A glutamate on a helix of the target, an Arf-GAP domain-containing protein from red algae (Rhodophyta), meets a pair of tyrosines from the starting nanobody. Around it lie the rest of that helix, a strand and loops bearing basic residues. Nothing here is measured: every structure and every effect is a prediction.

Target sequence: MASAPAQTRSKLGTVYDKSQIEQLQAQYLNELRRMYAATKCADCQTRPANWATLKRAAFVCINCAQALRADASNRVKNCLGTYLWHPDEMEIMRNANSTPTQ

Starting nanobody: DVQLQASGGGSVQAGGSLRLSCVASQNISLGYFSGWYRQVPGSQRERVALIYKDYLIYAGSVEGRFTISRDNAKNSIYLQMNNLKPEDSAVYYCRAISGGDYWGQGTQVTVSS

This is the structural model for those sequences.
């Protein structure tokens, strides 16, 4: 008999089927990399940014991410494959970081 | 003709308050992704306060001073801005993503010291 599908919960609280989310990771990680590839950390403005804080929908460097993780409300995760990224998290980052330049 | 209409800007002294309003035409839902951005001349438009469904996102520089809200009955979002500082001076734009990406015309906020 088939087992119940495993679930995963986003940092925004939404529950998803884990196998469906795992199939999306390569696409999501490439999309995130395109967003941060030319950015500096939102906090220190000196180091490359390959972590995210969902609290601000912003990209930060590893050093500032480690400082932000002291407060779980910052909802910090790297963009490098350690964490599963979920559709709602991607929607926030995509839409918040898609503003046109002047 | 305008799909999003922003209003409520003006001039205030530092420490003052303003409330911005943005009314969307009925064919635009504010319930998915909407919010406020601001821009000073020569800079990129920056995020101020956003609503994603029921999740609120504030820029660090405004957290604790600004409050975003939505009134579905009036098809409107608002930005209550308290304890305003000169660095808050900018043109403020509302935005909504609802099948398309819509922007308001902007409303000027000027905070003098």
């Amino acid at each position: 008999m088939a087992s119940a599908p495993a679930q995963t919960r986003s940092k925004l609280g939404t529950v998803y089927d884990k196998s469906q989310i795992e199939q999306l990771q390569a696409q999501y990680l490439n999309e995130l990399r395109r967003m941060y590839a030319a950015t500096k950390c939102a906090d220190c403005q000196t180091r490359p940014a390959n972590w995210a804080t969902l609290k601000r929908a912003a990209f930060v460097c590893i050093n500032c991410a480690q400082a932000l993780r002291a407060d779980a409300s910052n909802r910090v995760k790297n963009c490098l494959g350690t964490y599963l990224w979920h559709p709602d998290e991607m929607e926030i980052m995509r839409n918040a970081n898609s503003t046109p330049t002047q | 003709d305008v799909q999003l209409q922003a209003s409520g800007g003006g001039s205030v002294q530092a420490g003052g308050s303003l409330r911005l309003s943005c009314v969307a035409s009925q064919n635009i839902s504010l319930g998915y992704f909407s919010g406020w951005y601001r821009q000073v001349p020569g800079s990129q438009r920056e995020r101020v306060a956003l609503i994603y469904k029921d999740y609120l996102i504030y820029a660090g520089s405004v957290e604790g001073r600004f409050t975003i809200s939505r009134d579905n009955a009036k098809n409107s979002i608002y930005l209550q801005m308290n304890n305003l500082k000169p660095e808050d001076s900018a043109v403020y734009y509302c935005r909504a993503i609802s099948g398309g990406d819509y922007w308001g015309q902007g409303t000027q906020v000027t905070v003098s010291s």

Numbering runs sequentially along each chain, not by an antibody scheme. That glutamate is the target's Glu91, and the tyrosines are the binder's Tyr32 and Tyr52. All mutations are in the binder, and each candidate is made from, and compared with, the best design so far, called the parent.

## Candidate 1: positions 32, 55 and 57

With Tyr32His, Tyr55Phe and Ile57Asn included, the binder is predicted to fall far short of the parent. In the parent, Tyr32 of CDR1 rests on target Glu91, while in CDR2 Tyr55 touches target Leu12 and Ile57 lies against target Arg56, Ala57 and Ile92. The variant has no reliable placement. A polar asparagine may suit that partly greasy surface poorly, but the three effects cannot be separated.

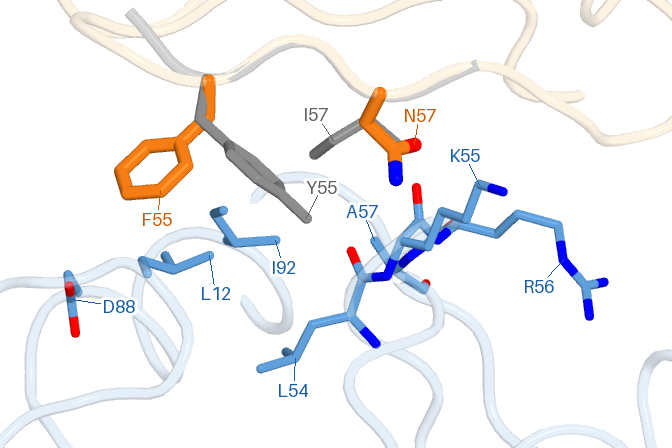
Tyr55Phe and Ile57Asn laid onto the parent's pose near target Leu12, Arg56, Ala57 and Ile92, with old side chains gray, new ones orange and target residues blue. Throughout, dashed lines are the polar contacts of just the one model drawn; the text goes by what most predictions agree on, which may be fewer bonds.

## Candidate 2: positions 50, 52 and 53

The Leu50Val, Tyr52Lys and Lys53His variant is predicted to bind much less tightly than the parent. Among these CDR2 residues, Leu50 covers target Ala96, Tyr52 hydrogen-bonds to target Glu91 and leans on Ile92, and Lys53 only grazes that glutamate. No dependable pose emerges. Lysine could pair with the acid, but lacks a ring's broad packing surface.

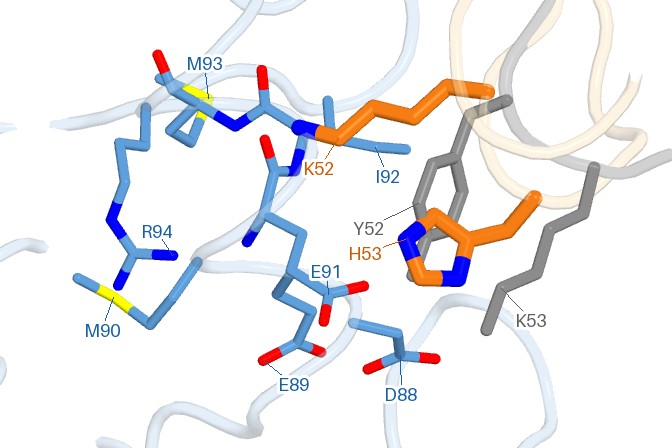
Tyr52Lys and Lys53His laid onto the parent's pose beside target Asp88, Glu91 and Ile92.

## Candidate 3: positions 52, 53 and 57

With Tyr52Ser, Lys53Thr and Ile57Pro, the binder may well bind far less avidly, and the model cannot place it with confidence. Both binder Tyr52 and Ile57 normally press on target Ile92. Shrinking them together probably uncovers it, and proline may also distort CDR2.

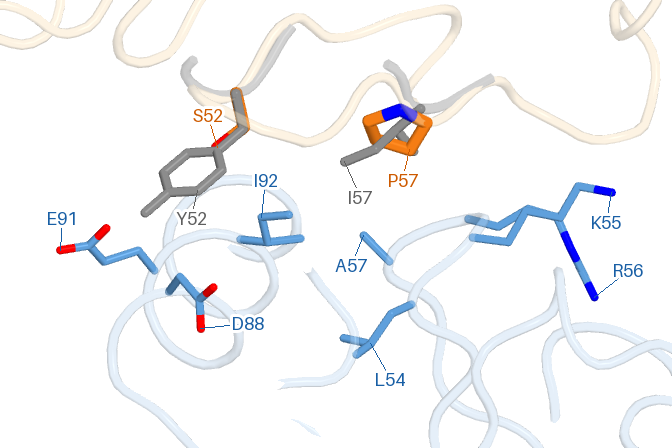
Tyr52Ser and Ile57Pro laid onto the parent's pose near target Arg56, Ala57, Glu91 and Ile92.

## Candidate 4: positions 32, 52 and 55

For Tyr32Phe, Tyr52Leu and Tyr55Arg, the computed verdict on binding is unfavorable. The pose is again uncertain. Both tyrosines facing target Glu91 lose their hydroxyls, and a charge replaces the ring beside target Leu12; either could contribute.

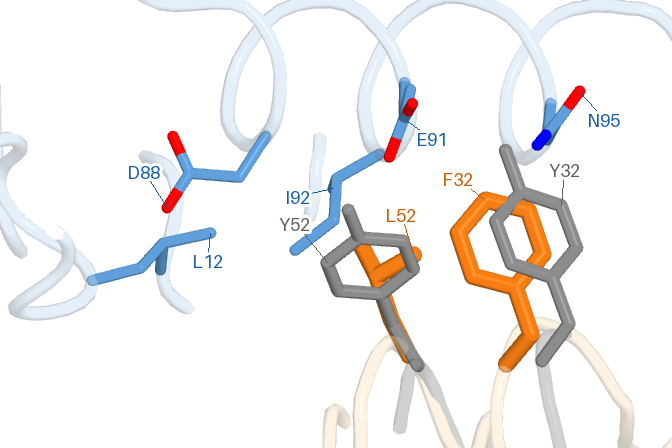
Tyr52Leu and Tyr32Phe laid onto the parent's pose near target Glu91, Ile92 and Asn95.

## Candidate 5: position 55

Carrying Tyr55Phe alone, the binder is expected to outbind the parent. The tyrosine touches only target Leu12, whereas phenylalanine also reaches target Leu54, Lys55, Arg75 and Ile92. Binder Tyr32 gains a hydrogen bond to target Glu91 as well. Without its hydroxyl, the ring can presumably settle among nonpolar side chains and the aliphatic stems of the basic ones. Candidate 1 therefore probably suffers from its other mutations. This design becomes the parent.

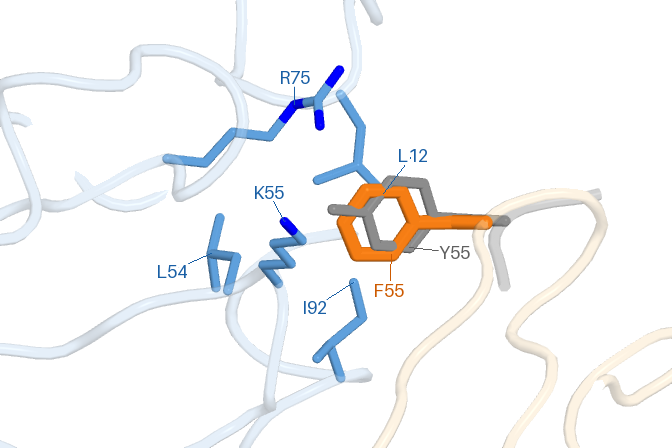
Tyr55Phe among target Leu12, Leu54, Lys55, Arg75 and Ile92.

## Candidate 6: positions 33, 55 and 95

The Phe33Leu, Phe55Val and Arg95Leu variant is modelled as binding far less tightly, with no trustworthy pose. In the parent, Phe33 of CDR1 covers target Asn95 and Ala96, and Arg95 of CDR3 hydrogen-bonds to target Asn95 and Ser98. Leucine cannot make those bonds, and valine is probably too short for the pocket Phe55 fills, though no single loss is isolated.

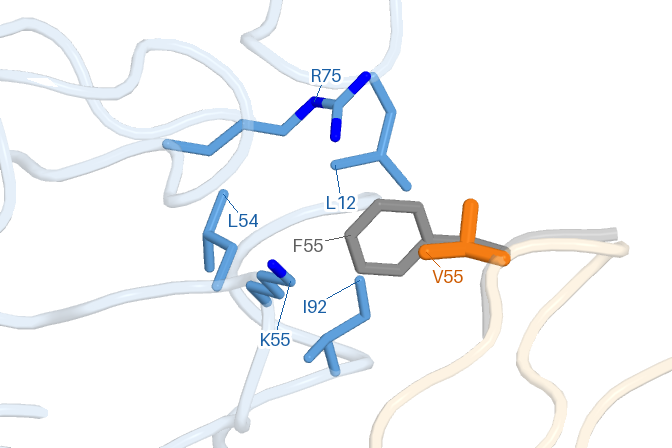
Phe55Val laid onto the parent's pose among target Leu12, Leu54, Arg75 and Ile92.

## Candidate 7: positions 33, 50 and 58

With Phe33Leu, Leu50Ala and Tyr58Asn, much weaker binding is predicted. Binder Phe33 and Leu50 both rest on target Ala96, while Tyr58 of CDR2 merely brushes target Lys55 and Arg56. The new placement is uncertain, but trimming both partners of a small alanine plausibly leaves a gap.

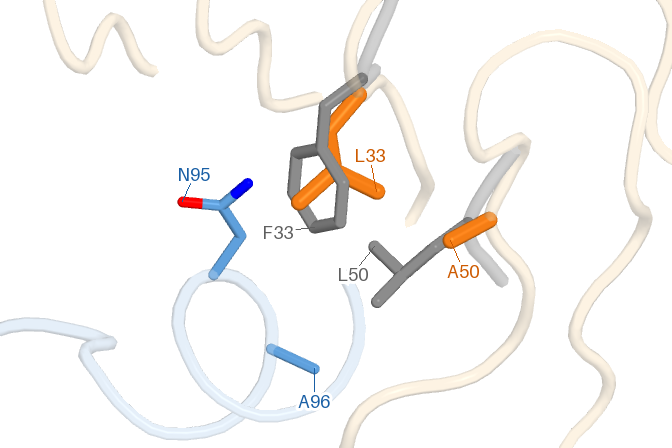
Phe33Leu and Leu50Ala beside target Asn95 and Ala96.

## Candidate 8: positions 56, 58 and 98

For Leu56Pro, Tyr58Glu and Ser98Asp, the predicted effect on binding is favorable. Binder Glu58 forms a backbone-to-backbone hydrogen bond with target Lys55, replacing tyrosine's glancing contact. Pro56, like the leucine, only skims that lysine, and CDR3 position 98 has no steady contact before or after. Elsewhere, binder Tyr37 meets target Pro100, while binder Arg95 loses its bond to the backbone of target Asn95. Added negative charge may suit the basic loop, but credit belongs to the set, and all three mutations carry forward.

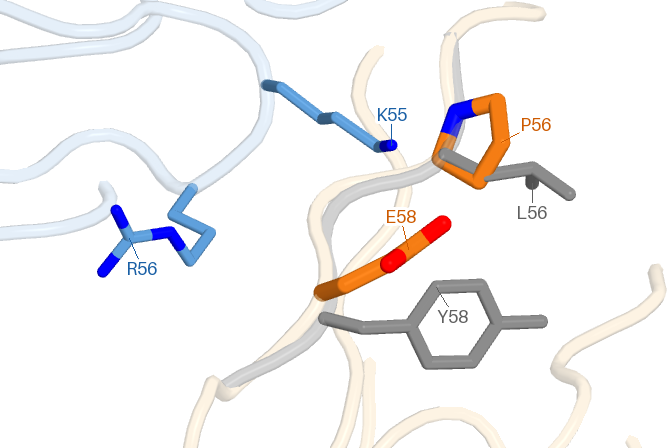
Tyr58Glu and Leu56Pro beside target Lys55 and Arg56.

## Candidate 9: position 57

With Ile57Val included, the binder is expected to underperform the parent. Valine keeps target Arg56 and Ala57 but no longer reaches Ile92, and binder Tyr32 loses a hydrogen bond to target Asn95. Isoleucine's extra carbon seems to bridge the target's strand and helix.

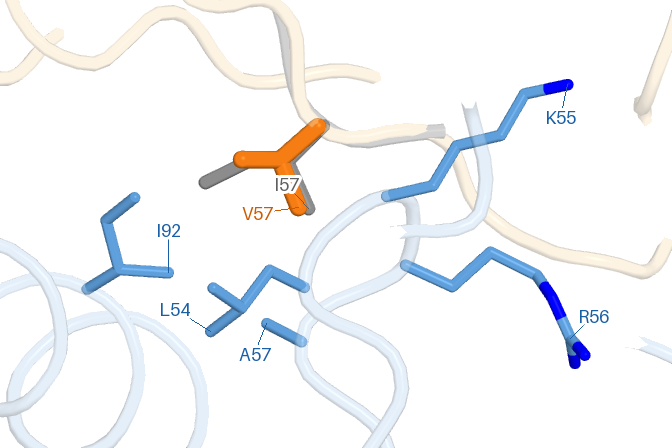
Ile57Val near target Arg56, Ala57 and Ile92.

## Candidate 10: position 57

The Ile57Phe variant is predicted to bind much less tightly than the parent. Isoleucine's contacts with target Arg56, Ala57 and Ile92 give way to no reliable pose. Taken with the valine result, this suggests that shape matters here as well as hydrophobicity.

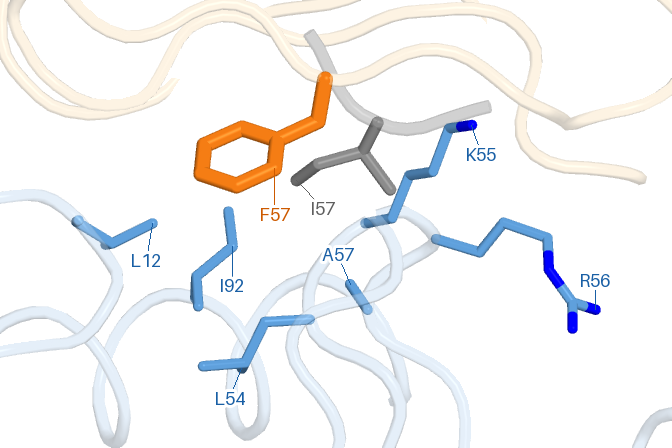
Ile57Phe near target Leu54, Arg56, Ala57 and Ile92.

## Candidate 11: positions 34, 53 and 97

With Ser34Ala, Lys53Tyr and Ile97Val, the binder may well bind more avidly, according to the model. Positions 34 in CDR1 and 53 in CDR2 make no lasting target contact before or after, and Val97 in CDR3 rests on target Asn95 as isoleucine does. The gains appear elsewhere: the binder's framework Arg47 bonds to the backbone of target Ala96, and binder Arg95 regains the backbone of target Asn95. The effect looks indirect, and the mutated residues' own contacts do not explain it. All three join the parent.

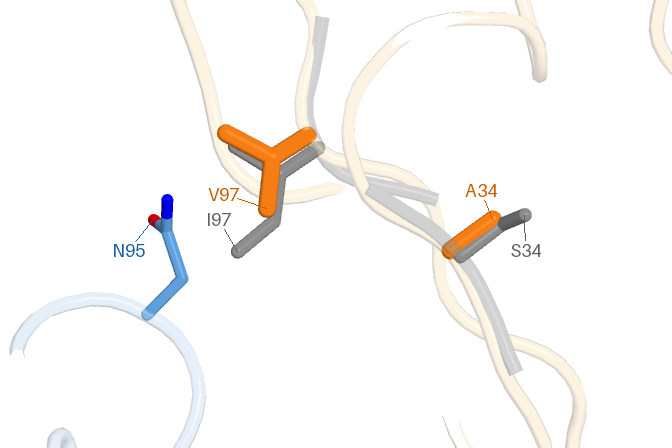
Ile97Val and Ser34Ala, shown with target Asn95.

## Candidate 12: position 95

For Arg95Asn, the computed verdict is strongly unfavorable. The binder's arginine hydrogen-bonds to the backbone of target Asn95, and without it no convincing pose remains. Asparagine can donate hydrogen bonds too, but probably lacks the reach, and it carries no charge.

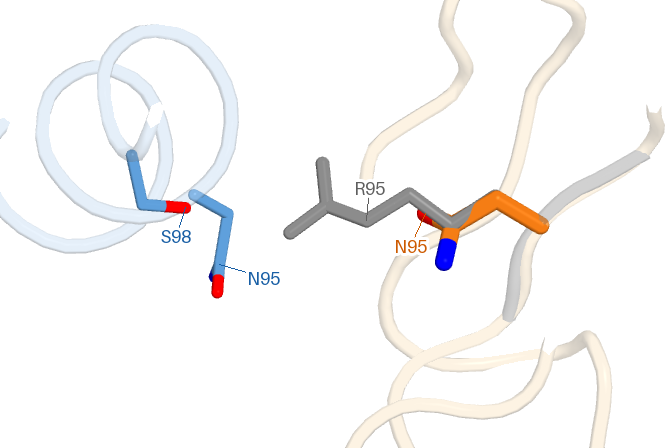
Arg95Asn laid onto the parent's pose near target Asn95 and Ser98.

## Candidate 13: position 52

Carrying Tyr52Trp, the binder is predicted to trail the parent by a wide margin. Tyrosine now lies against target Leu12, Asp88, Glu91 and Ile92 and hydrogen-bonds to the glutamate; the tryptophan variant cannot be placed reliably. The larger ring probably fits poorly, and it lacks the hydroxyl shared by none of the replacements tried here.

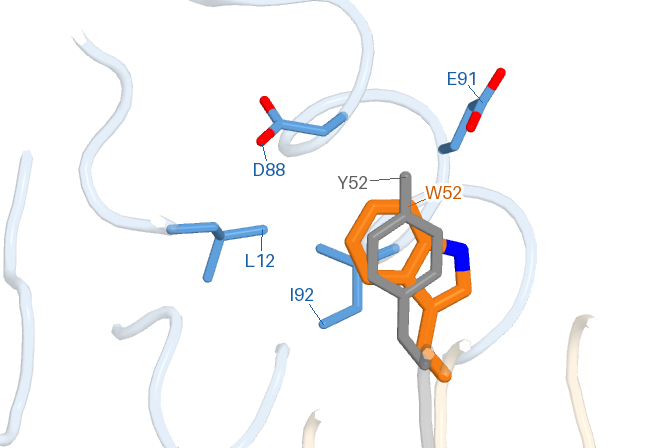
Tyr52Trp among target Leu12, Asp88, Glu91 and Ile92.

## Candidate 14: position 58

The Glu58Arg variant is expected to bind far less tightly than the parent. The backbone hydrogen bond to target Lys55 survives, so contacts alone do not explain the drop. A likely cause is repulsion between the new positive charge and target Lys55 and Arg56.

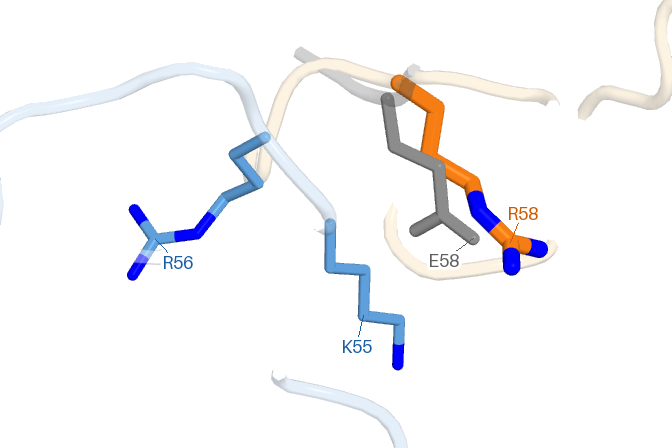
Glu58Arg beside target Lys55 and Arg56.

## Candidate 15: position 58

With Glu58Tyr, which restores the starting residue, the binder is predicted to bind less avidly. The backbone bond gives way to faint contact with target Lys55 and Arg56. Binder Glu63 gains a salt bridge to that lysine, but binder Arg47 loses its bond to target Asn97, and Val97 leaves target Asn95. The order at position 58, acidic over neutral over basic, fits a preference for negative charge.

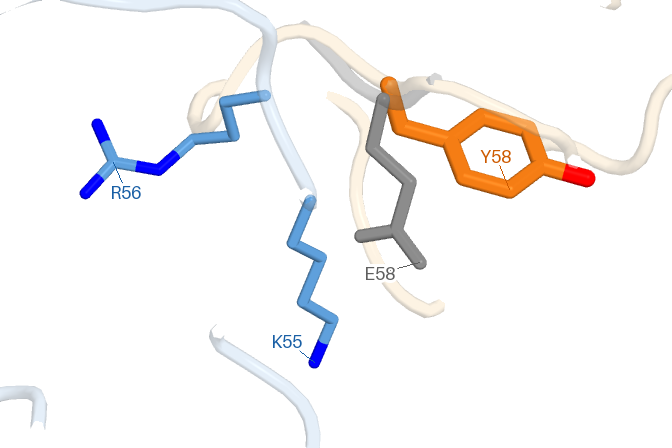
Glu58Tyr beside target Lys55 and Arg56.

## Candidate 16: position 57

For Ile57Phe, now in the current parent, the predicted effect is strongly unfavorable. The ring keeps target Ile92 but trades Arg56 and Ala57 for Leu12, Leu54 and Lys55. Binder Phe55 loses target Leu54, and binder Arg47 loses its bonds to target Ala96 and Asn97. The bulkier residue appears to intrude on its neighbor's pocket and unsettle the interface.

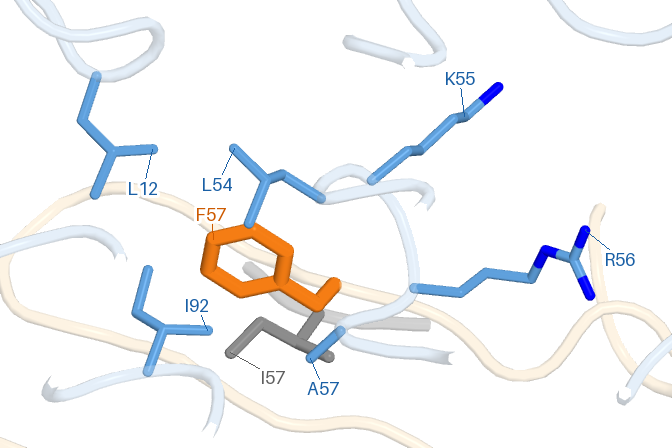
Ile57Phe among target Leu12, Leu54, Lys55, Arg56, Ala57 and Ile92.

## The overall best and what the target favors

Candidate 11 is the best design, carrying Ser34Ala, Lys53Tyr, Tyr55Phe, Leu56Pro, Tyr58Glu, Ile97Val and Ser98Asp. It is predicted to bind far better than the starting nanobody, with a confidently modelled interface.

Final sequence: DVQLQASGGGSVQAGGSLRLSCVASQNISLGYFAGWYRQVPGSQRERVALIYYDFPIEAGSVEGRFTISRDNAKNSIYLQMNNLKPEDSAVYYCRAVDGGDYWGQGTQVTVSS

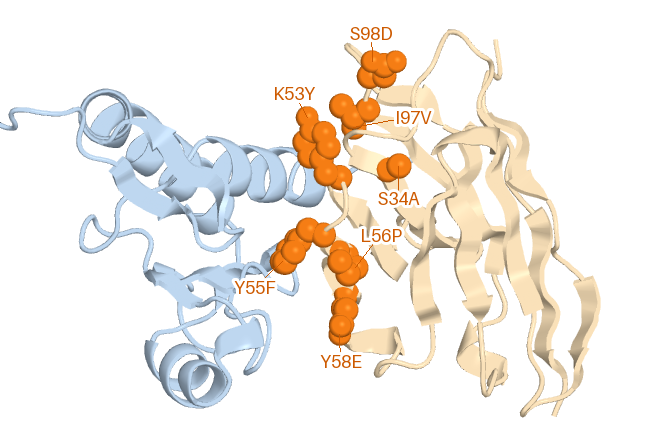
The whole final complex, with the target pale blue, the binder pale orange and side chains that differ from the start as orange spheres.

The predictions favor a closely fitted CDR2 around target Ile92: tyrosine at binder position 52 to bond with target Glu91, phenylalanine at 55 for the pocket lined by target Leu12 and Leu54, and isoleucine at 57. They favor glutamate at binder position 58, beside the target's basic loop, and arginine at 95 to reach the backbone of target Asn95.

Binder Arg47 bonds to target backbone at Arg56, Ala57 and Ala96, Tyr32 bonds to target Glu91 and Asn95, and Phe33 and Leu50 cover target Ala96. These look worth keeping, though none is tested alone. The predictions argue against shrinking or enlarging binder position 57, putting tryptophan at 52, shortening Arg95, or bringing positive charge to 58.